# A minibinder at the helical face of a DUF3240 protein

A glutamate projects from one helix of the target, a DUF3240 domain-containing protein from Pseudomonadota, beside a tyrosine and a run of small, nonpolar side chains. An acidic loop and a second helix complete the site, which was addressed with an 86-residue minibinder. All structures and binding changes described here were predicted by computation, not observed in experiments.

Target sequence: MSLVQLILVAPANLEETLAEYLLAHPEWGGAFTLLHVEGRGSREHALTPQEQVRGRVARTQFQVVLEADAASHLLAELKLAFPKRDVAWWLTPVLDFGRLA

Starting binder: STRELIEEVVRVLEEEGEREFAEKVRENAEEGYLRTKRQVMFAVMGGYYRDGVSDRAFRRAIELFPEELQEEMREYMERVKELRAQ

Modelled complex:
Amino acid sequence: MSLVQLILVAPANLEETLAEYLLAHPEWGGAFTLLHVEGRGSREHALTPQEQVRGRVARTQFQVVLEADAASHLLAELKLAFPKRDVAWWLTPVLDFGRLA
Amino acid sequence: STRELIEEVVRVLEEEGEREFAEKVRENAEEGYLRTKRQVMFAVMGGYYRDGVSDRAFRRAIELFPEELQEEMREYMERVKELRAQ
């Protein structure tokens, strides 16, 4: 019914495992894009020593477009599969989505 | 050996009467979605939480995985059971 973009920002050391999770669940988004980004902020307990010295945090941002109710289910399952992991998430509305081919 | 794991998982699921989910696993494997043992683990975990795979079937499936993944799956099972008890 309504589309959203789910954003997941994860520590770099979780990138491969989180990608494996998403690929194993084609029903929600077996396809995603990712960006290597830098984060800054107050959550320093997850930083490596090198990140603490430089004040920049290497993160991987995953982007998935899917239905809003599917995103809710995916987030619930991610909390079960990746408990207490330092992964930030948010949703943005998507007006429309498609492929040219 | 991931293919061997998938075959064993499907066999156990079928033996436990989880035929519909077993077929879903087989189809996902044929379509290339299950290429690592961890991906197989995530699929089976979803089956337990979302698709109604029984506790017994899930426990038997756990034993087919490498030891480090077995520990992860048992912890997942406990989290699901704790959530359901609320």
């Amino acid at each position: 019914m309504s589309l959203v973009q789910l954003i997941l920002v994860a520590p770099a050391n979780l990138e491969e495992t989180l990608a494996e999770y998403l690929l194993a669940h084609p029903e929600w988004g077996g396809a995603f894009t990712l960006l290597h980004v830098e984060g800054r902020g107050s959550r320093e307990h997850a930083l490596t020593p090198q990140e603490q010295v430089r004040g920049r945090v290497a993160r991987t941002q995953f982007q998935v477009v899917l239905e809003a109710d599917a995103a809710s289910h995916l987030l619930a399952e991610l909390k079960l599969a990746f408990p207490k992991r330092d992964v930030a998430w948010w949703l943005t509305p998507v007006l429309d989505f498609g492929r040219l081919a | 050996s991931t293919r061997e794991l998938i075959e064993e998982v499907v066999r156990v699921l079928e033996e436990e009467g989880e035929r519909e989910f077993a077929e879903k696993v087989r189809e996902n494997a044929e379509e290339g979605y299950l290429r690592t043992k961890r991906q197989v683990m995530f699929a089976v975990m979803g089956g337990y939480y979302r698709d109604g795979v029984s506790d017994r079937a899930f426990r038997r499936a756990i034993e087919l995985f490498p030891e480090e993944l077995q520990e992860e799956m048992r912890e997942y099972m406990e989290r699901v059971k704790e959530l359901r008890a609320q």

Binder helix 3 initially supplied most contacts. Arg38 and Gln39 met the target's Glu20, Phe42 lay against its Thr17, Glu20, Tyr21 and Phe82, and Arg50 paired with its Glu27 and Glu77. Helix 5 covered the target's Leu80. Below, residues belong to the binder unless assigned to the target, and each variant was made from, and compared with, the running best.

## Arginine in place of Gln39

Predicted binding was improved. Glutamine had rested against the target's Glu20 and Ala24. Arginine kept both contacts, reached the target's Leu23 and formed a salt bridge with that glutamate, so its length and charge probably both helped. This variant became the running best.

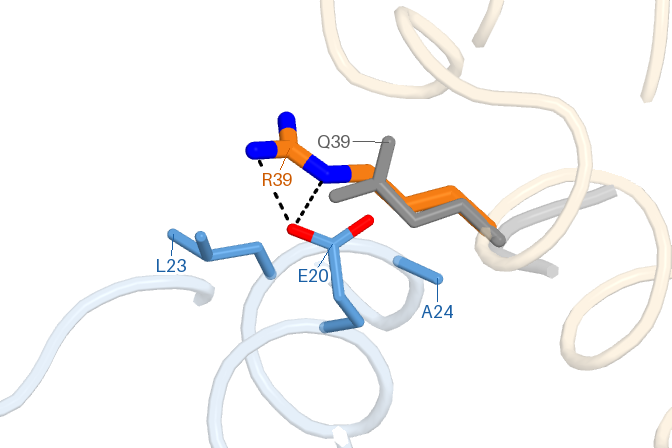
Arginine in place of Gln39 beside the target's Glu20, Leu23 and Ala24, with the old side chain gray, the new one orange and target residues blue. These views use one predicted model apiece and draw its polar contacts as dashes; the text counts only contacts that most of the models share.

## Aspartate in place of Asn28

Predicted binding was essentially unchanged. The helix 2 asparagine had touched the target's Pro26, whereas aspartate put a negative charge near the target's Glu27. Any repulsion was apparently mild, and the edit was not kept.

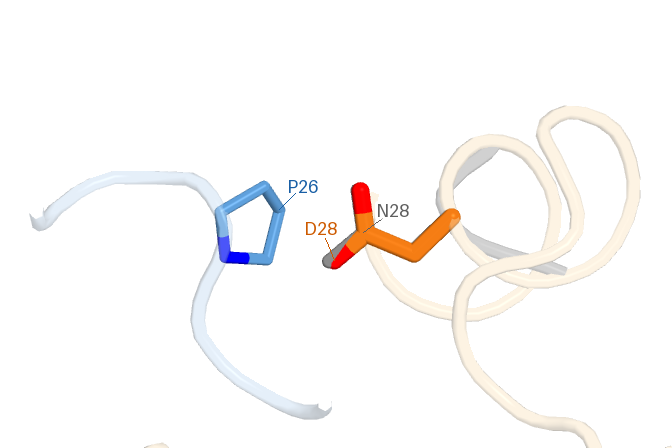
Aspartate in place of Asn28, near the target's Pro26.

## Asparagine in place of Arg38, serine in place of Arg50, valine in place of Tyr76

The variant underperformed badly in silico and could not be placed reliably on the target. Arg38 had lain against the target's Thr17 and Glu20, Arg50 had bridged its Glu27 and Glu77, and Tyr76 had covered its Leu80 and Ala81. Shortening all three plausibly removed too much support, though their shares could not be separated.

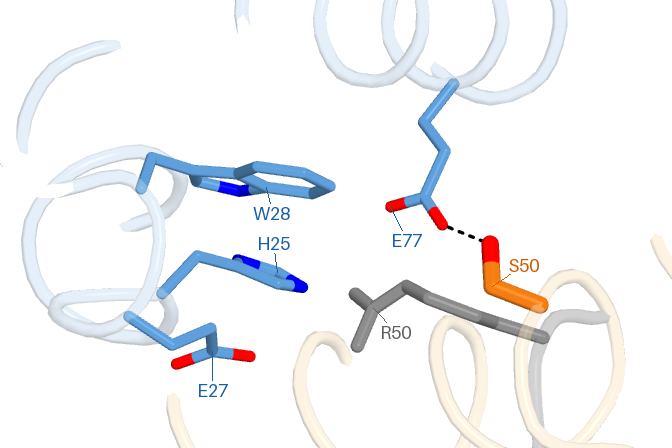
Serine in place of Arg50, with the target's His25, Glu27, Trp28 and Glu77.

## Glutamate in place of Arg3

This charge reversal left predicted binding about the same. Neither side chain, on helix 1, made lasting contact with the target, and Arg3 stayed.

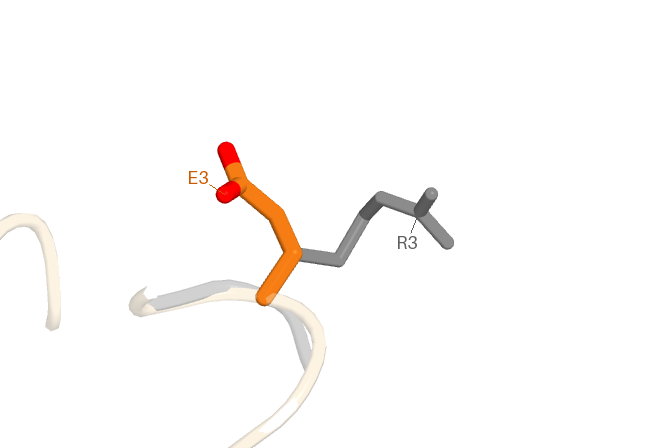
Glutamate in place of Arg3, with no target residue close enough to draw.

## Valine in place of Ile6

The variant matched the running best in silico. The edit trimmed one carbon from a helix 1 position outside the interface and was not adopted.

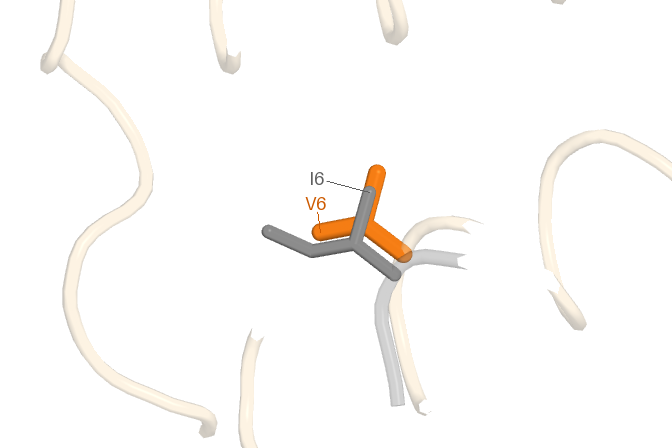
Valine in place of Ile6, with no target residue nearby.

## Lysine in place of Tyr33, proline in place of Glu67, phenylalanine in place of Leu83

Predicted binding was sharply reduced. The loop tyrosine had packed against the target's Pro26, while lysine only grazed that residue and the target's Leu23. Position 67 stayed clear of the target, and Phe83 preserved the contact with its Leu80. Elsewhere, Arg50 lost touch with the target's Trp28. No single edit could be blamed.

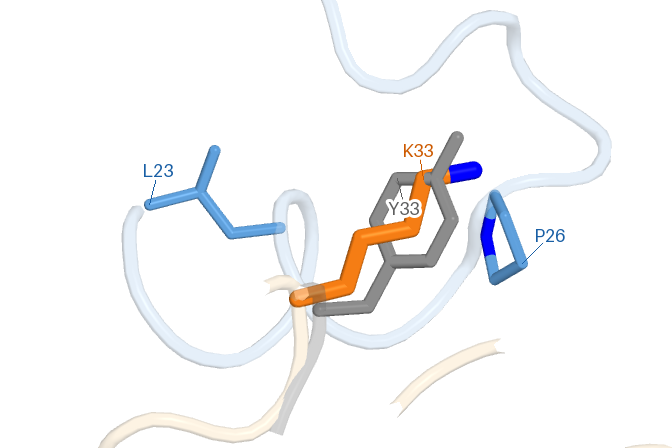
Lysine in place of Tyr33, beside the target's Leu23 and Pro26.

## Arginine in place of Tyr33

This variant was predicted to bind worse. Arginine still touched the target's Pro26, so a lost contact was not the explanation. Aromatic rings stack well on proline, and a flexible, charged chain may have been a poorer partner.

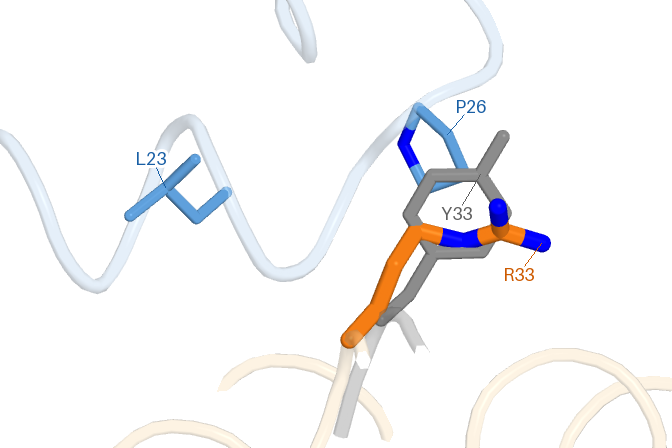
Arginine in place of Tyr33, beside the target's Leu23 and Pro26.

## Isoleucine in place of Phe42

The variant was predicted to bind far worse. Isoleucine retained the target's Glu20 and Tyr21 and touched its Ala24 and His25, but no longer reached its Thr17 or Phe82. Although Tyr49 gained the target's Ala76, Met45 lost its partner, the target's Ala81, and Arg50 stopped packing against the target's Trp28 and Glu77. The shorter, branched side chain seemed to unsettle much of helix 3's fit.

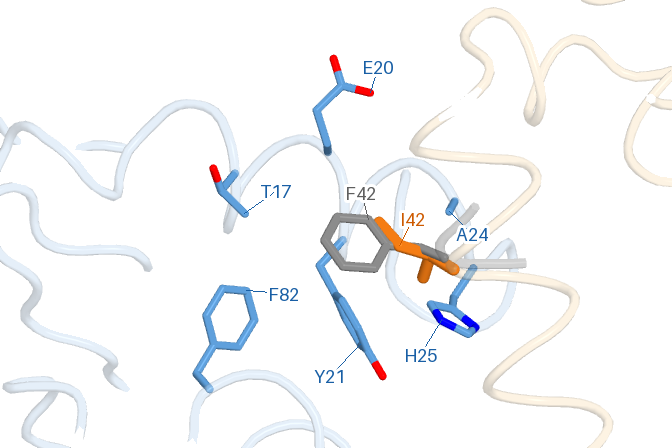
Isoleucine in place of Phe42, among the target's Thr17, Glu20, Tyr21, Ala24, His25 and Phe82.

## Glutamine in place of Leu34, asparagine in place of Arg39, methionine in place of Arg79

Predicted binding fell steeply, and no dependable complex emerged. Leu34 had merely brushed the target's Ala24, but Arg39 had supplied a salt bridge, and Arg79 had hydrogen-bonded to the backbone of the target's Leu80. Asparagine lacks the charge for the former and methionine the donor for the latter, which may explain the combined result.

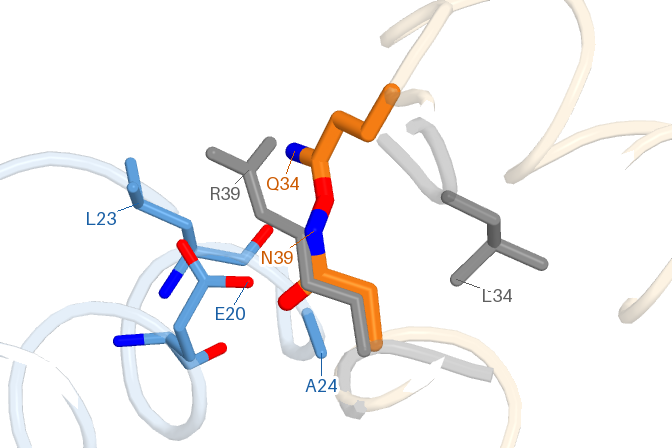
Asparagine in place of Arg39 and glutamine in place of Leu34, overlaid on the earlier pose with the target's Glu20, Leu23 and Ala24.

## Arginine in place of Glu30, asparagine in place of Ala43, lysine in place of Gly52

The variant outperformed the running best in silico. Ala43 had scarcely reached the target's His25, whereas asparagine hydrogen-bonded to the backbone of its Ala24. Arg30 and Lys52 made no steady contacts but added positive charge against an acidic site. Either effect may have offset the loss of packing by Arg50 on the target's Trp28 and by Leu83 on its Leu80. All three edits were carried forward.

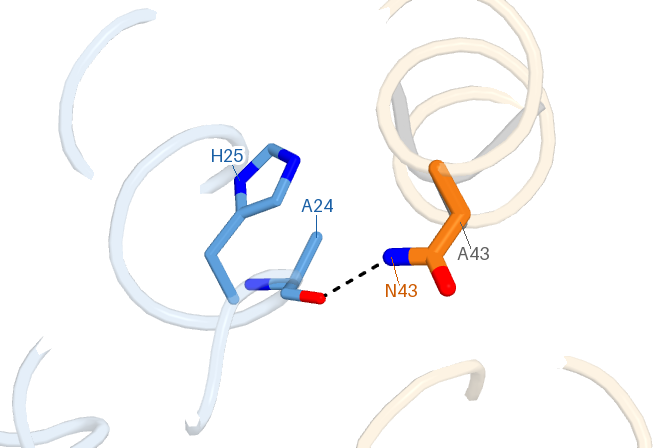
Asparagine in place of Ala43, beside the target's Ala24 and His25.

## Tyrosine in place of Phe42

Predicted binding was reduced. Tyrosine kept the contacts with the target's Glu20 and Tyr21 and a backbone hydrogen bond with its His25, but lost its Thr17 and Phe82. The added hydroxyl presumably fitted this largely nonpolar patch poorly.

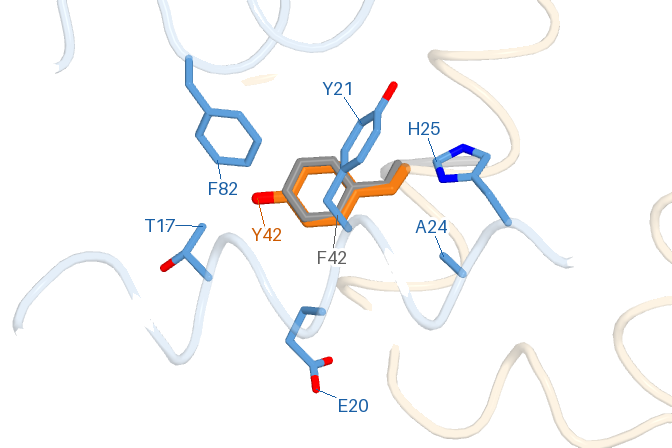
Tyrosine in place of Phe42, among the target's Thr17, Glu20, Tyr21, Ala24, His25 and Phe82.

## Arginine in place of Tyr33, glutamine in place of Arg39, tyrosine in place of Phe42

This combination underperformed in silico. Arg33 still met the target's Pro26. Gln39 exchanged the salt bridge with the target's Glu20 for a hydrogen bond to its backbone and lost the target's Leu23. Tyr42 held the target's Thr17 this time but again missed its Phe82. Each of these residues had already fared worse in a single-edit comparison.

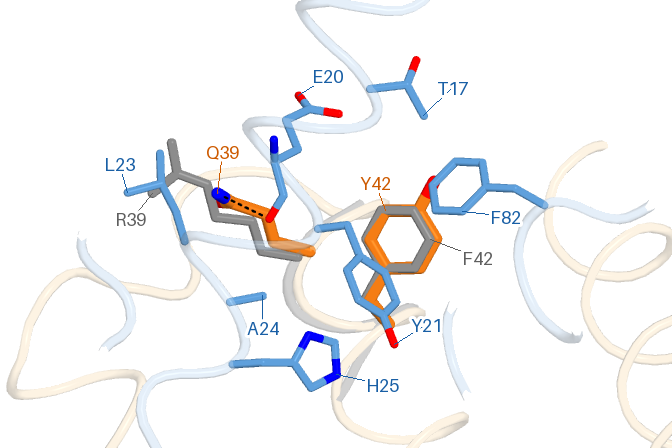
Tyrosine in place of Phe42 and glutamine in place of Arg39, with the target's Thr17, Glu20, Tyr21, Leu23, Ala24, His25 and Phe82.

## Proline in place of Glu67

Predicted binding was unchanged, and the edit was set aside. Neither residue at this helix 5 position engaged the target. That tolerance suggested that the earlier loss involving Pro67 owed more to Lys33, Phe83 or the combination.

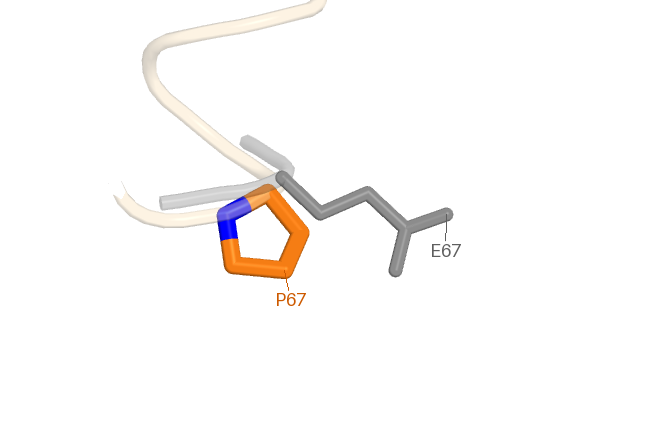
Proline in place of Glu67, with no target residue in range.

## Valine in place of Ile6, histidine in place of Phe42, alanine in place of Asn43

The variant was predicted to bind much worse, and its position on the target was uncertain. Val6 alone had been neutral, which pointed toward helix 3. There, histidine offered a smaller, more polar ring, and alanine could not make asparagine's side-chain hydrogen bond.

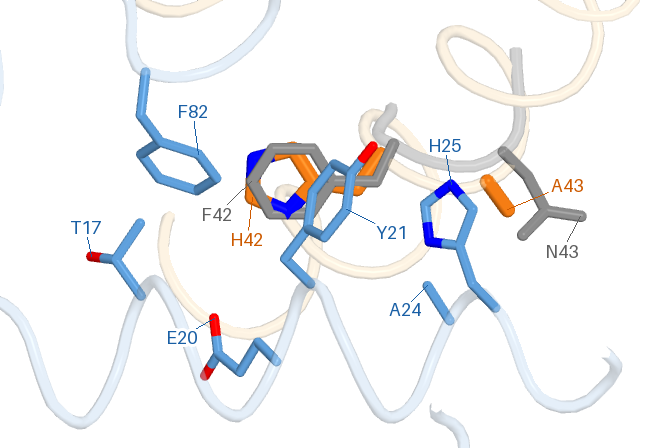
Histidine in place of Phe42 and alanine in place of Asn43, with the target's Thr17, Glu20, Tyr21, Ala24, His25 and Phe82.

## Methionine in place of Phe21, proline in place of Lys37, glycine in place of Asp51

Predicted binding was improved, although none of these positions made steady target contact before or after. Lys24 gained a salt bridge with the target's Glu27 and Leu83 regained the target's Leu80, while Phe42 lost its backbone hydrogen bond with the target's His25. The edits may have subtly repositioned the helices, but the cause remained unresolved. This variant became the running best.

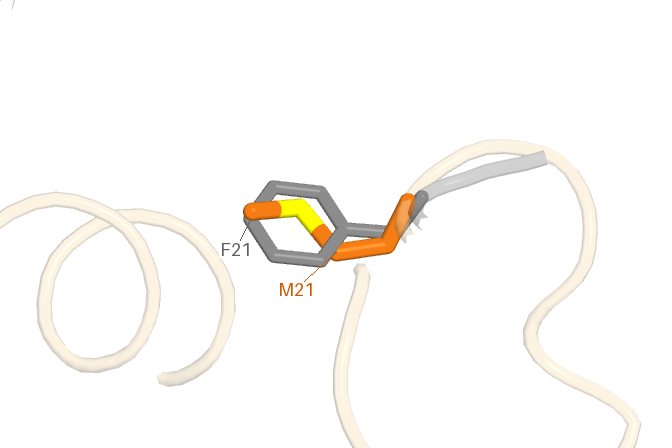
Methionine in place of Phe21, with no target residue close enough to show.

## Arginine in place of Phe42, phenylalanine in place of Met45, histidine in place of Tyr76

Predicted binding was greatly reduced, with no trustworthy binding geometry. The original residues had together covered the target's Tyr21, Leu80, Ala81 and Phe82. Introducing a charge, a rigid ring and a smaller polar ring at once probably disrupted that hydrophobic fit.

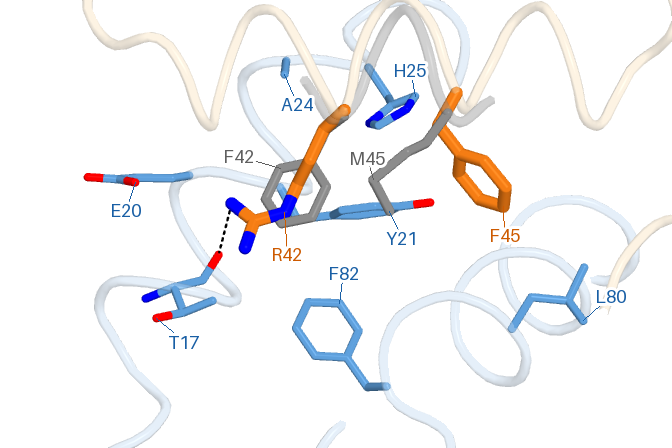
Arginine in place of Phe42 and phenylalanine in place of Met45, with the target's Thr17, Glu20, Tyr21, Ala24, His25, Leu80 and Phe82.

## The resulting design and the target's preferences

The best design overall carried Met21, Arg30, Pro37, Arg39, Asn43, Gly51 and Lys52. It was predicted to bind far better than the starting binder, through a confidently modelled interface.

Final binder: STRELIEEVVRVLEEEGEREMAEKVRENAREGYLRTPRRVMFNVMGGYYRGKVSDRAFRRAIELFPEELQEEMREYMERVKELRAQ

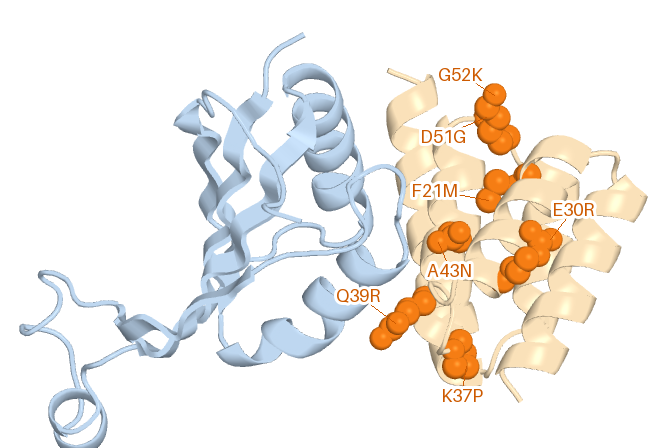
The final complex, with the target pale blue, the binder pale orange and side chains that differ from the start as orange spheres.

The predictions favored phenylalanine at position 42, reaching the target's Tyr21 and Phe82, a long cationic side chain at 39 for its Glu20, and tyrosine at 33 against its Pro26. These preferences rested on single edits.

Less direct evidence supported keeping Arg38 beside the target's Glu20, Lys24 and Arg50 facing its acidic loop, and Asn43 and Arg79 bonded to its backbone. Met45, Tyr49, Tyr76 and Leu83 supplied the hydrophobic cover around the target's Leu80 and Ala81. The predictions argued against branched or polar side chains at 42, arginine or lysine at 33, and shortening several interface residues together.